Fitting a nanobody to the helical face of a MazG-like protein

A surface that mixes charged and oily side chains poses a chemical problem: a binder must cover the nonpolar parts without stripping water from charges it cannot pair. The helical site studied here, on a MazG-like nucleotide pyrophosphohydrolase family protein from Bacillaceae, was such a surface. Every structure and binding outcome described here was a computer prediction, not a measurement.

Target sequence: MSDKNIVTETQESFYIYIERVARGAMNIAEKIREEQVGEAMNMIADFSEGVMWISQVIELMKNQNYKIDIDPTKLNEFLSEINEGLEREDYVIVADLFEYEIHPFFKQSQGERFIFEG

Starting nanobody: EVQLVESGGGVVQPGGSLRLSCAASGFLLRLYIAYWYRQAAGIERELIAAIRTSGRTTYVDSVKGRFTISRDNSENTMYLQMNSLRAEDTGLYYCARANIYGLNLNSEDVDIWGQGTLVTVSS

Structure prediction before any mutation:
């Protein structure tokens, strides 16, 4: 991955995705509170894939000497907390997690950019 | 420049098989949702298969069990293996790219289209 076009394209896609996932977190919380749990579960699966994608891109950019101030260990903590809430069928806690912890995390992340450290 | 280029179309008898290829350039295909669409004469394009960044695949009912979408990340290429072909599978086949966190699997999320490759199933 030494093609400058590929690095730039990937970073542009990353910034767009961070904005979408922030909105997605609020949408998930709303669906749970509207008791549309089946739809919310599909959206949570999409969110989980998105977290994995974010982590992959951060690692890929790090290998190209780019860093971004977004902590991937926090994302894994979110996934673990979601799973615990779902296993207990505590949908109130899951909705609160998305609205009050996950959404603000991604809103704050929207201002972050990849910085070359080479 | 980003682009998708399909290949592998051709003429085949009913019951036959074809494998379509979709080569991506300018971006890493594995980082995006990728689709196969088809368009028969006089009909709108229809989504037939998708592969997500996780590798999870989905298919429309009419091709399920007969078609297989796959991705080779080392070749930056996606494939559609088409088995047990029928006359109604005749059409122009397109590959497409969409953003990762999409709530819809429709053409409104597609930001890159290939040019298409023609598949003709005839006796």
């Amino acid at each position: 991955m030494s093609d400058k076009n590929i690095v730039t394209e990937t970073q542009e896609s990353f910034y767009i995705y961070i904005e979408r996932v922030a909105r997605g977190a609020m949408n998930i919380a709303e669906k749970i509170r509207e008791e549309q749990v089946g739809e919310a579960m599909n959206m949570i699966a999409d969110f989980s894939e998105g977290v994995m994608w974010i982590s992959q891109v951060i690692e890929l950019m790090k290998n190209q000497n780019y860093k971004i101030d977004i902590d991937p260990t926090k994302l894994n903590e979110f996934l673990s907390e979601i799973n615990e809430g779902l296993e207990r069928e505590d949908y109130v806690i899951v909705a609160d997690l998305f609205e009050y912890e996950i959404h603000p995390f991604f809103k704050q992340s929207q201002g972050e950019r990849f910085i070359f450290e080479g | 420049e980003v682009q998708l280029v399909e290949s592998g179309g051709g003429v085949v008898q009913p019951g036959g098989s074809l494998r379509l290829s979709c080569a991506a350039s300018g971006f890493l295909l594995r980082l995006y949702i990728a689709y196969w669409y088809r368009q028969a004469a006089g009909i709108e394009r229809e989504l037939i298969a998708a592969i997500r960044t996780s590798g999870r695949t989905t298919y429309v009912d009419s091709v399920k069990g007969r078609f297989t979408i796959s991705r080779d990340n080392s070749e930056n290429t996606m494939y559609l293996q088409m088995n047990s072909l029928r006359a109604e599978d005749t059409g122009l086949y397109y590959c497409a790219r969409a953003n990762i966190y999409g709530l819809n699997l429709n053409s409104e999320d597609v930001d890159i289209w290939g040019q298409g490759t023609l598949v003709t199933v005839s006796s």

Numbering runs sequentially along each chain, not by an antibody scheme. Each round changed the running best, initially the starting nanobody. Its binding loops, CDR1 to CDR3, made most of the contacts.

Round 1 introduced R52E and R56S in CDR2, and the design ranked far worse than the start. Both arginines had formed salt bridges with target D46 and E49, whereas neither replacement held a steady contact, and the binder shifted. Removing two positive charges and adding a negative one beside two carboxylates probably turned attraction into repulsion.

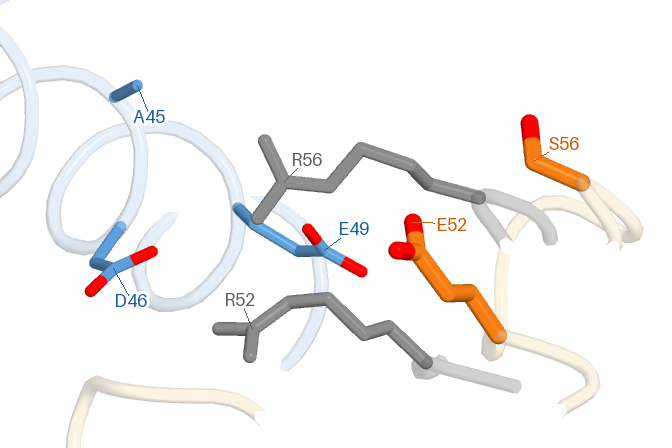
R52E and R56S near target D46 and E49, with old side chains in gray, new ones in orange and target residues in blue. Only one of the repeated predictions is pictured each time, with dashes for its possible hydrogen bonds; the discussion ignores those that don't recur across predictions.

In round 2, the CDR3 change R97H scored far below the running best. The arginine's salt bridge to target E9 disappeared, histidine found no lasting partner, and the binder moved. Shorter and mostly uncharged at neutral pH, histidine likely lacked both the reach and the charge for this pairing.

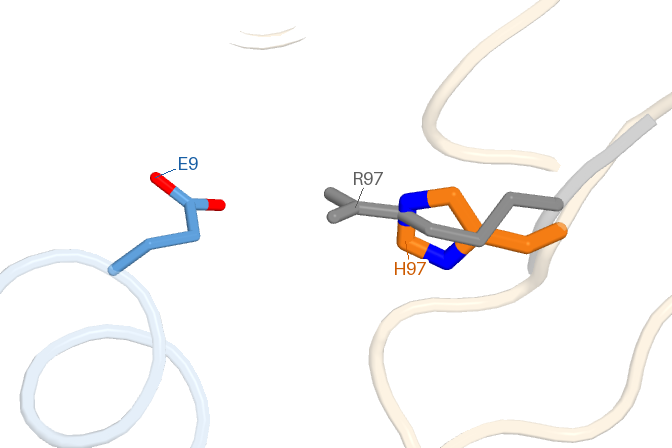
R97H beside target E9.

Round 3 paired F27N with L31D in CDR1 and ranked much worse. Binder F27 had only grazed target I6 and E9, but L31 had lain against target L60 and made a backbone hydrogen bond to target W53. The variant could not be placed reliably. Aspartate would plausibly be costly in that nonpolar setting, though losing the phenylalanine may also have mattered.

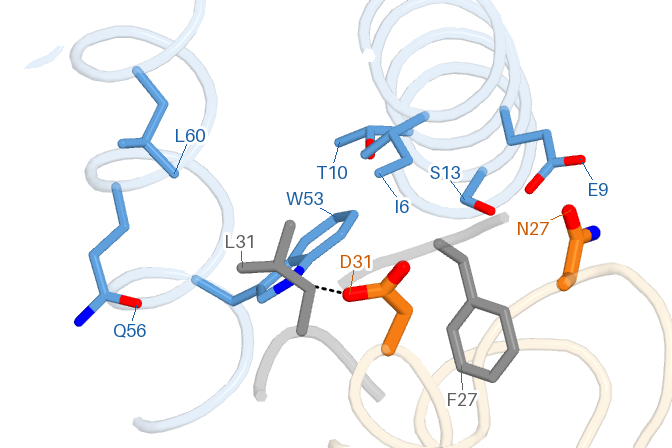
L31D and F27N with target I6, E9, W53 and L60.

Y32H, also in CDR1, left round 4 scoring far below the running best. The tyrosine had both rested on target S13 and hydrogen-bonded to it. Histidine kept neither interaction, perhaps because its smaller ring could not carry a polar group as far.

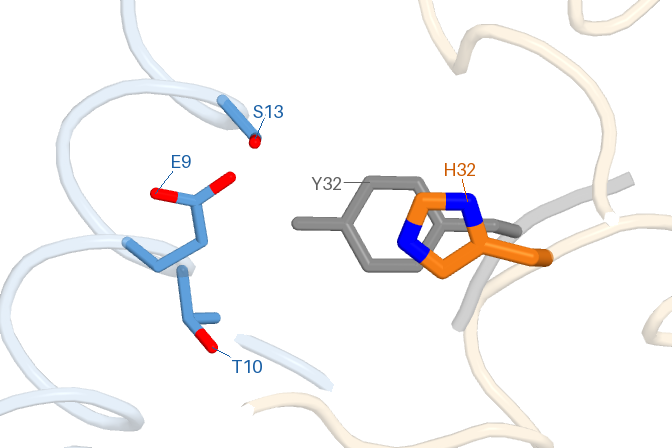
Y32H near target E9, T10 and S13.

Round 5 combined L31F in CDR1 with Y101H in CDR3, and it ranked worse. The phenylalanine kept leucine's contacts and added packing against target W53 and V57. Binder Y101 had spread across target Y17, R20, V21, G24 and F47, while histidine reached only Y17 and V21. One position gained contacts and the other lost them, and this round alone could not assign the cost.

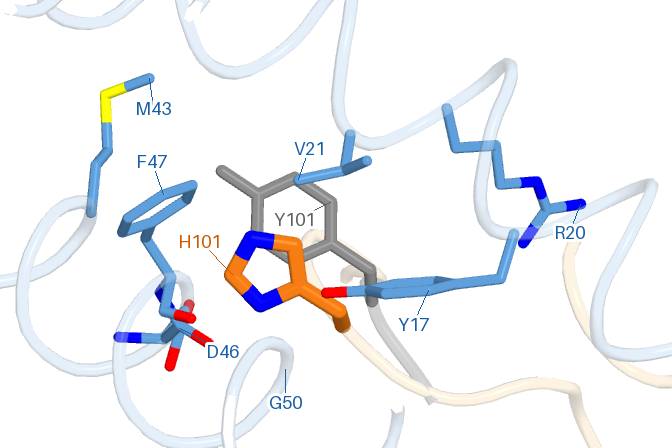
Y101H among target Y17, R20, V21 and F47.

With T53I in CDR2 and Y101G, round 6 scored below the running best. The isoleucine stayed against target W53, as threonine had, and added a backbone hydrogen bond to target E49. Glycine, with no side chain, only brushed target Y17 and R20, and the binder shifted. Either the lost ring or the lost threonine hydroxyl could have contributed.

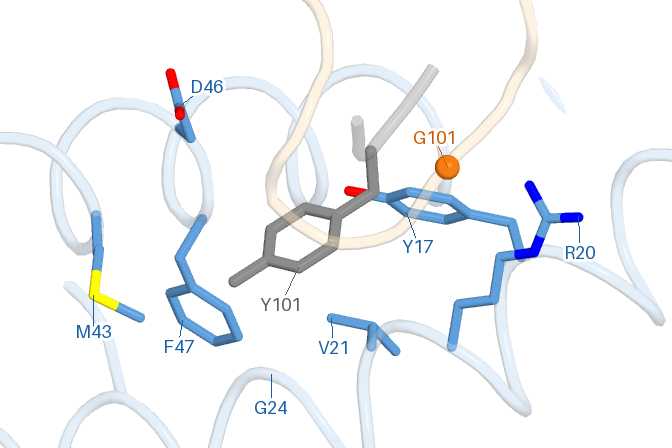
Y101G with target Y17, R20, V21, G24 and F47.

Round 7 changed all three loops through L28N, S54N, Y101R and G102N, and ranked far worse. Beforehand, binder L28 had covered target I6, binder S54 had hydrogen-bonded to target E49, and binder G102 had skimmed target D46. No dependable bound arrangement emerged. Swapping the tyrosine for a positive charge near target R20 may have hurt, but no change was isolated.

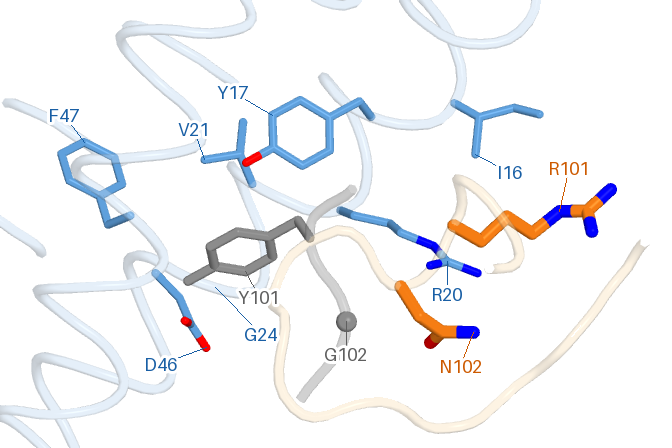
Y101R and G102N, overlaid on the earlier design's pose, near target Y17, R20 and D46.

In round 8, G26L, R52N, T53W and R97N together scored far below the running best. The variant's position on the target was uncertain. It lacked the arginines that had paired with target E9 and shared target D46 and E49 with binder R56, which echoed rounds 1 and 2. It also added bulk where glycine had grazed target N5, I6 and E9 and where threonine had met target W53.

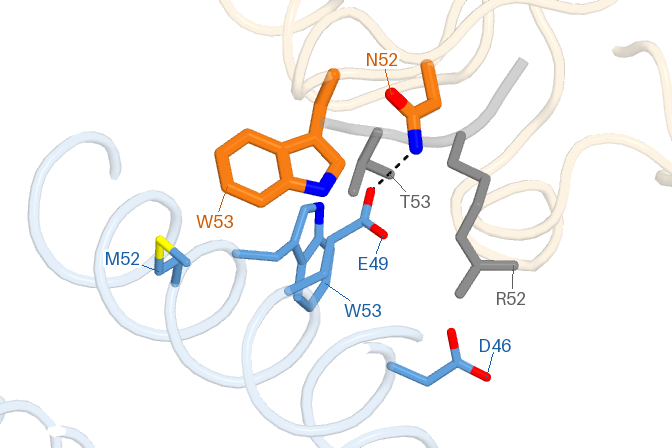
Binder changes T53W and R52N beside target D46, E49, M52 and W53.

Round 9 tested T53I alone, which ranked worse. Isoleucine kept the contact with target W53 and added target M52. In CDR3, however, binder I100 lost target Y17, and binder Y101 lost target V21 and G24. A small polar side chain seemed to suit this position better, and T53I could have accounted for the drop in round 6.

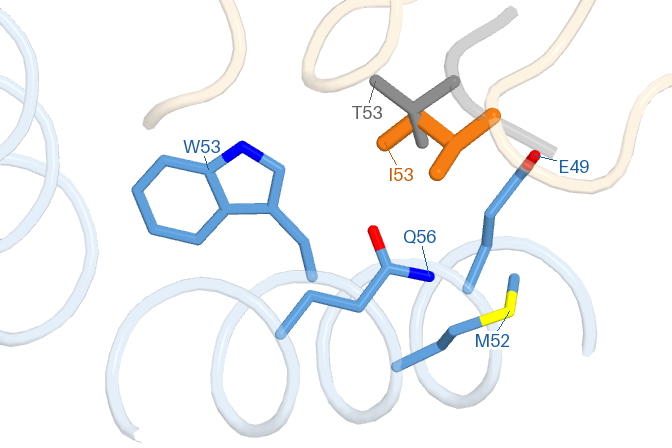
T53I with target E49, M52, W53 and Q56.

Round 10 tested Y101H alone, which scored about level with the running best and was not kept. Of the tyrosine's broad contacts, histidine retained only target R20, so that packing apparently contributed little. This pointed to L31F, alone or in combination, as the liability in round 5, despite its extra contacts.

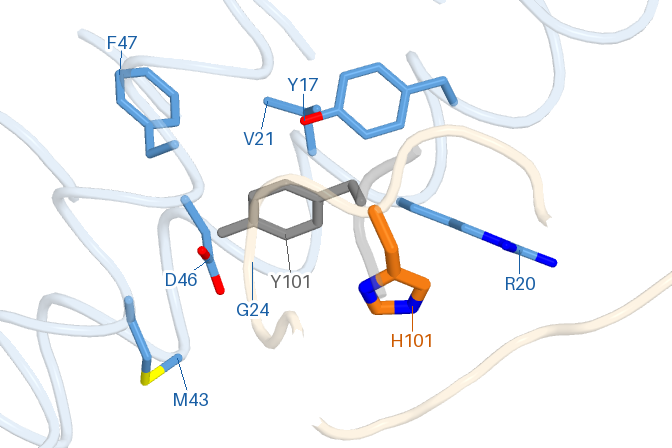
Y101H near target Y17, R20, V21, G24 and F47.

The CDR3 change N99I, in round 11, ranked better and became the running best. Asparagine had made only glancing contact with target I16 and R20, whereas isoleucine settled against target S13 and I16. A branched hydrocarbon probably matched that surface better than an amide, which gives up hydrogen bonds to water when buried. The gain came even though binder T53 lost its packing with target W53, and binder Y101 with target V21 and G24.

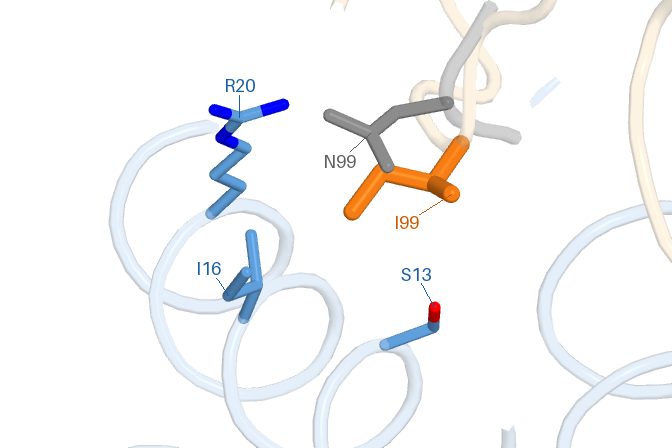
N99I beside target S13, I16 and R20.

Round 12 added L28G and Y32V to the N99I design and scored far below it. No reliable complex was predicted. Glycine removed the side chain that had covered target I6, and valine could not reproduce tyrosine's hydrogen bond to target S13. The result agreed with round 4, although the two changes were not separated.

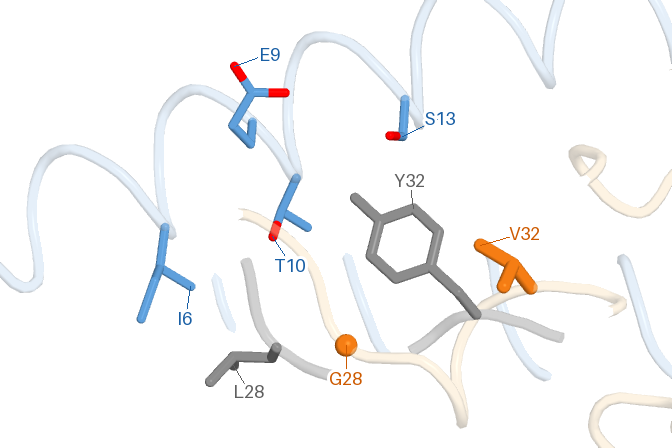
Y32V and L28G with target I6, E9, T10 and S13.

G26V, L31M, R97L and Y101L made up round 13, which ranked far worse than the running best. Again the binder had no trustworthy placement, so its new contacts were unknown. Losing the salt bridge to target E9 was a likely contributor, given round 2, but the side chains against target L60 and Y17 had changed too.

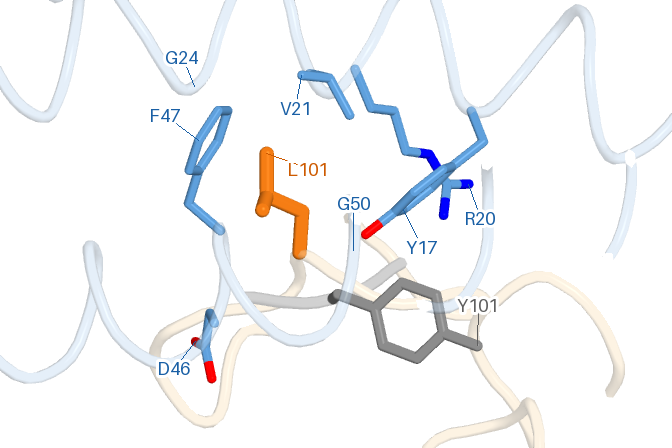
Y101L among target Y17, R20, V21 and F47.

Round 14 brought I100L and L103G into CDR3, scored above the running best, and replaced it. Binder I100 by then only brushed target Y17, while leucine lay against target Y17, E49 and W53 and made a backbone hydrogen bond to target R20. Binder position 103 gave up packing with target N42 and M43 but kept its backbone hydrogen bond to target D46. New backbone hydrogen bonds joined binder S54, I99 and G102 to target E49, R20 and D46, respectively, while binder Y101 loosened from target Y17. Leucine's different branching and glycine's flexibility may together have let the loop sit closer.

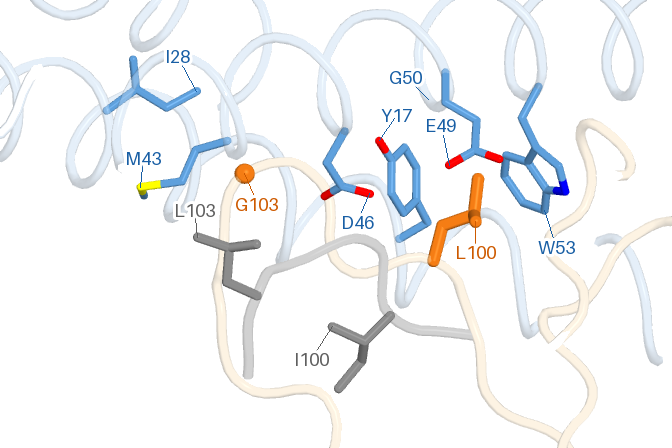
L103G and I100L near target Y17, M43, D46, E49 and W53, with the old binder overlaid on the new pose.

In round 15, S54N, A98S, Y101I and G102F ranked better than the running best and were carried forward. Binder G102 had offered a backbone hydrogen bond to target D46. Phenylalanine instead nestled among target Y17, R20, V21, G24, I28, M43, D46 and F47, including the patch that binder Y101 had covered at the start. Binder I101, like the tyrosine just before it, made only light contact, and position 98 still had no steady partner. Binder N54 rested on target E49 without serine's hydrogen bonds, and binder R56 regained a salt bridge to target D46. Burial of the new ring seemed the likeliest explanation, but no variant tested it alone.

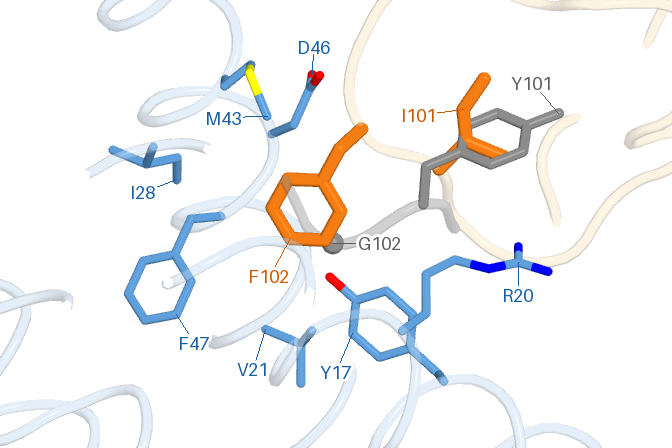
G102F and Y101I among target Y17, R20, V21, I28, M43 and F47, with the old binder overlaid on the new pose.

That design was the best overall, carrying S54N, A98S, N99I, I100L, Y101I, G102F and L103G. It ranked far better than the start, and its interface was predicted with confidence.

Final nanobody: EVQLVESGGGVVQPGGSLRLSCAASGFLLRLYIAYWYRQAAGIERELIAAIRTNGRTTYVDSVKGRFTISRDNSENTMYLQMNSLRAEDTGLYYCARSILIFGNLNSEDVDIWGQGTLVTVSS

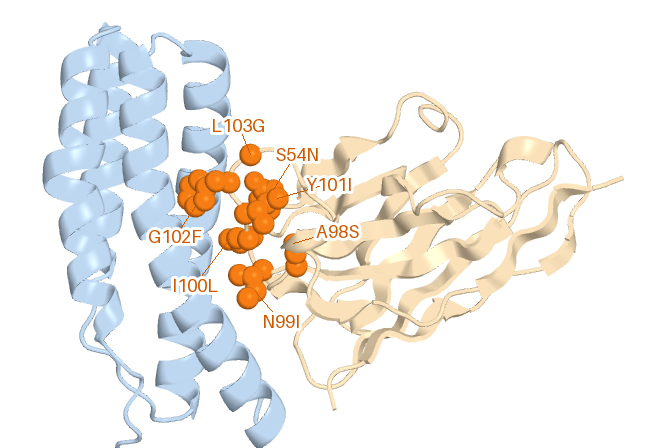
The final complex, with the target in pale blue, the binder in pale orange and side chains that differ from the start as orange spheres.

Against this target, the predictions favored paired charges alongside a hydrophobic CDR3. The charges were binder R97 facing target E9, and binder R52 and R56 at the acidic patch of target D46 and E49. In CDR3, the favored combination put I99 against target S13, I16 and Y17, L100 against target Y17 and W53, and F102 in the largely nonpolar patch around target V21, M43 and F47, followed by glycine at 103. Binder position 101 appeared not to need tyrosine. Elsewhere, the predictions favored keeping binder Y32 on target S13, the small polar T53 by target E49 and W53, and, on less direct evidence, leucines 28 and 31 on target I6 and L60. They disfavored designs that removed the arginines, shortened binder Y32, made CDR1's hydrophobic residues polar, or added bulk at binder positions 31 and 53, even when that bulk made more contacts.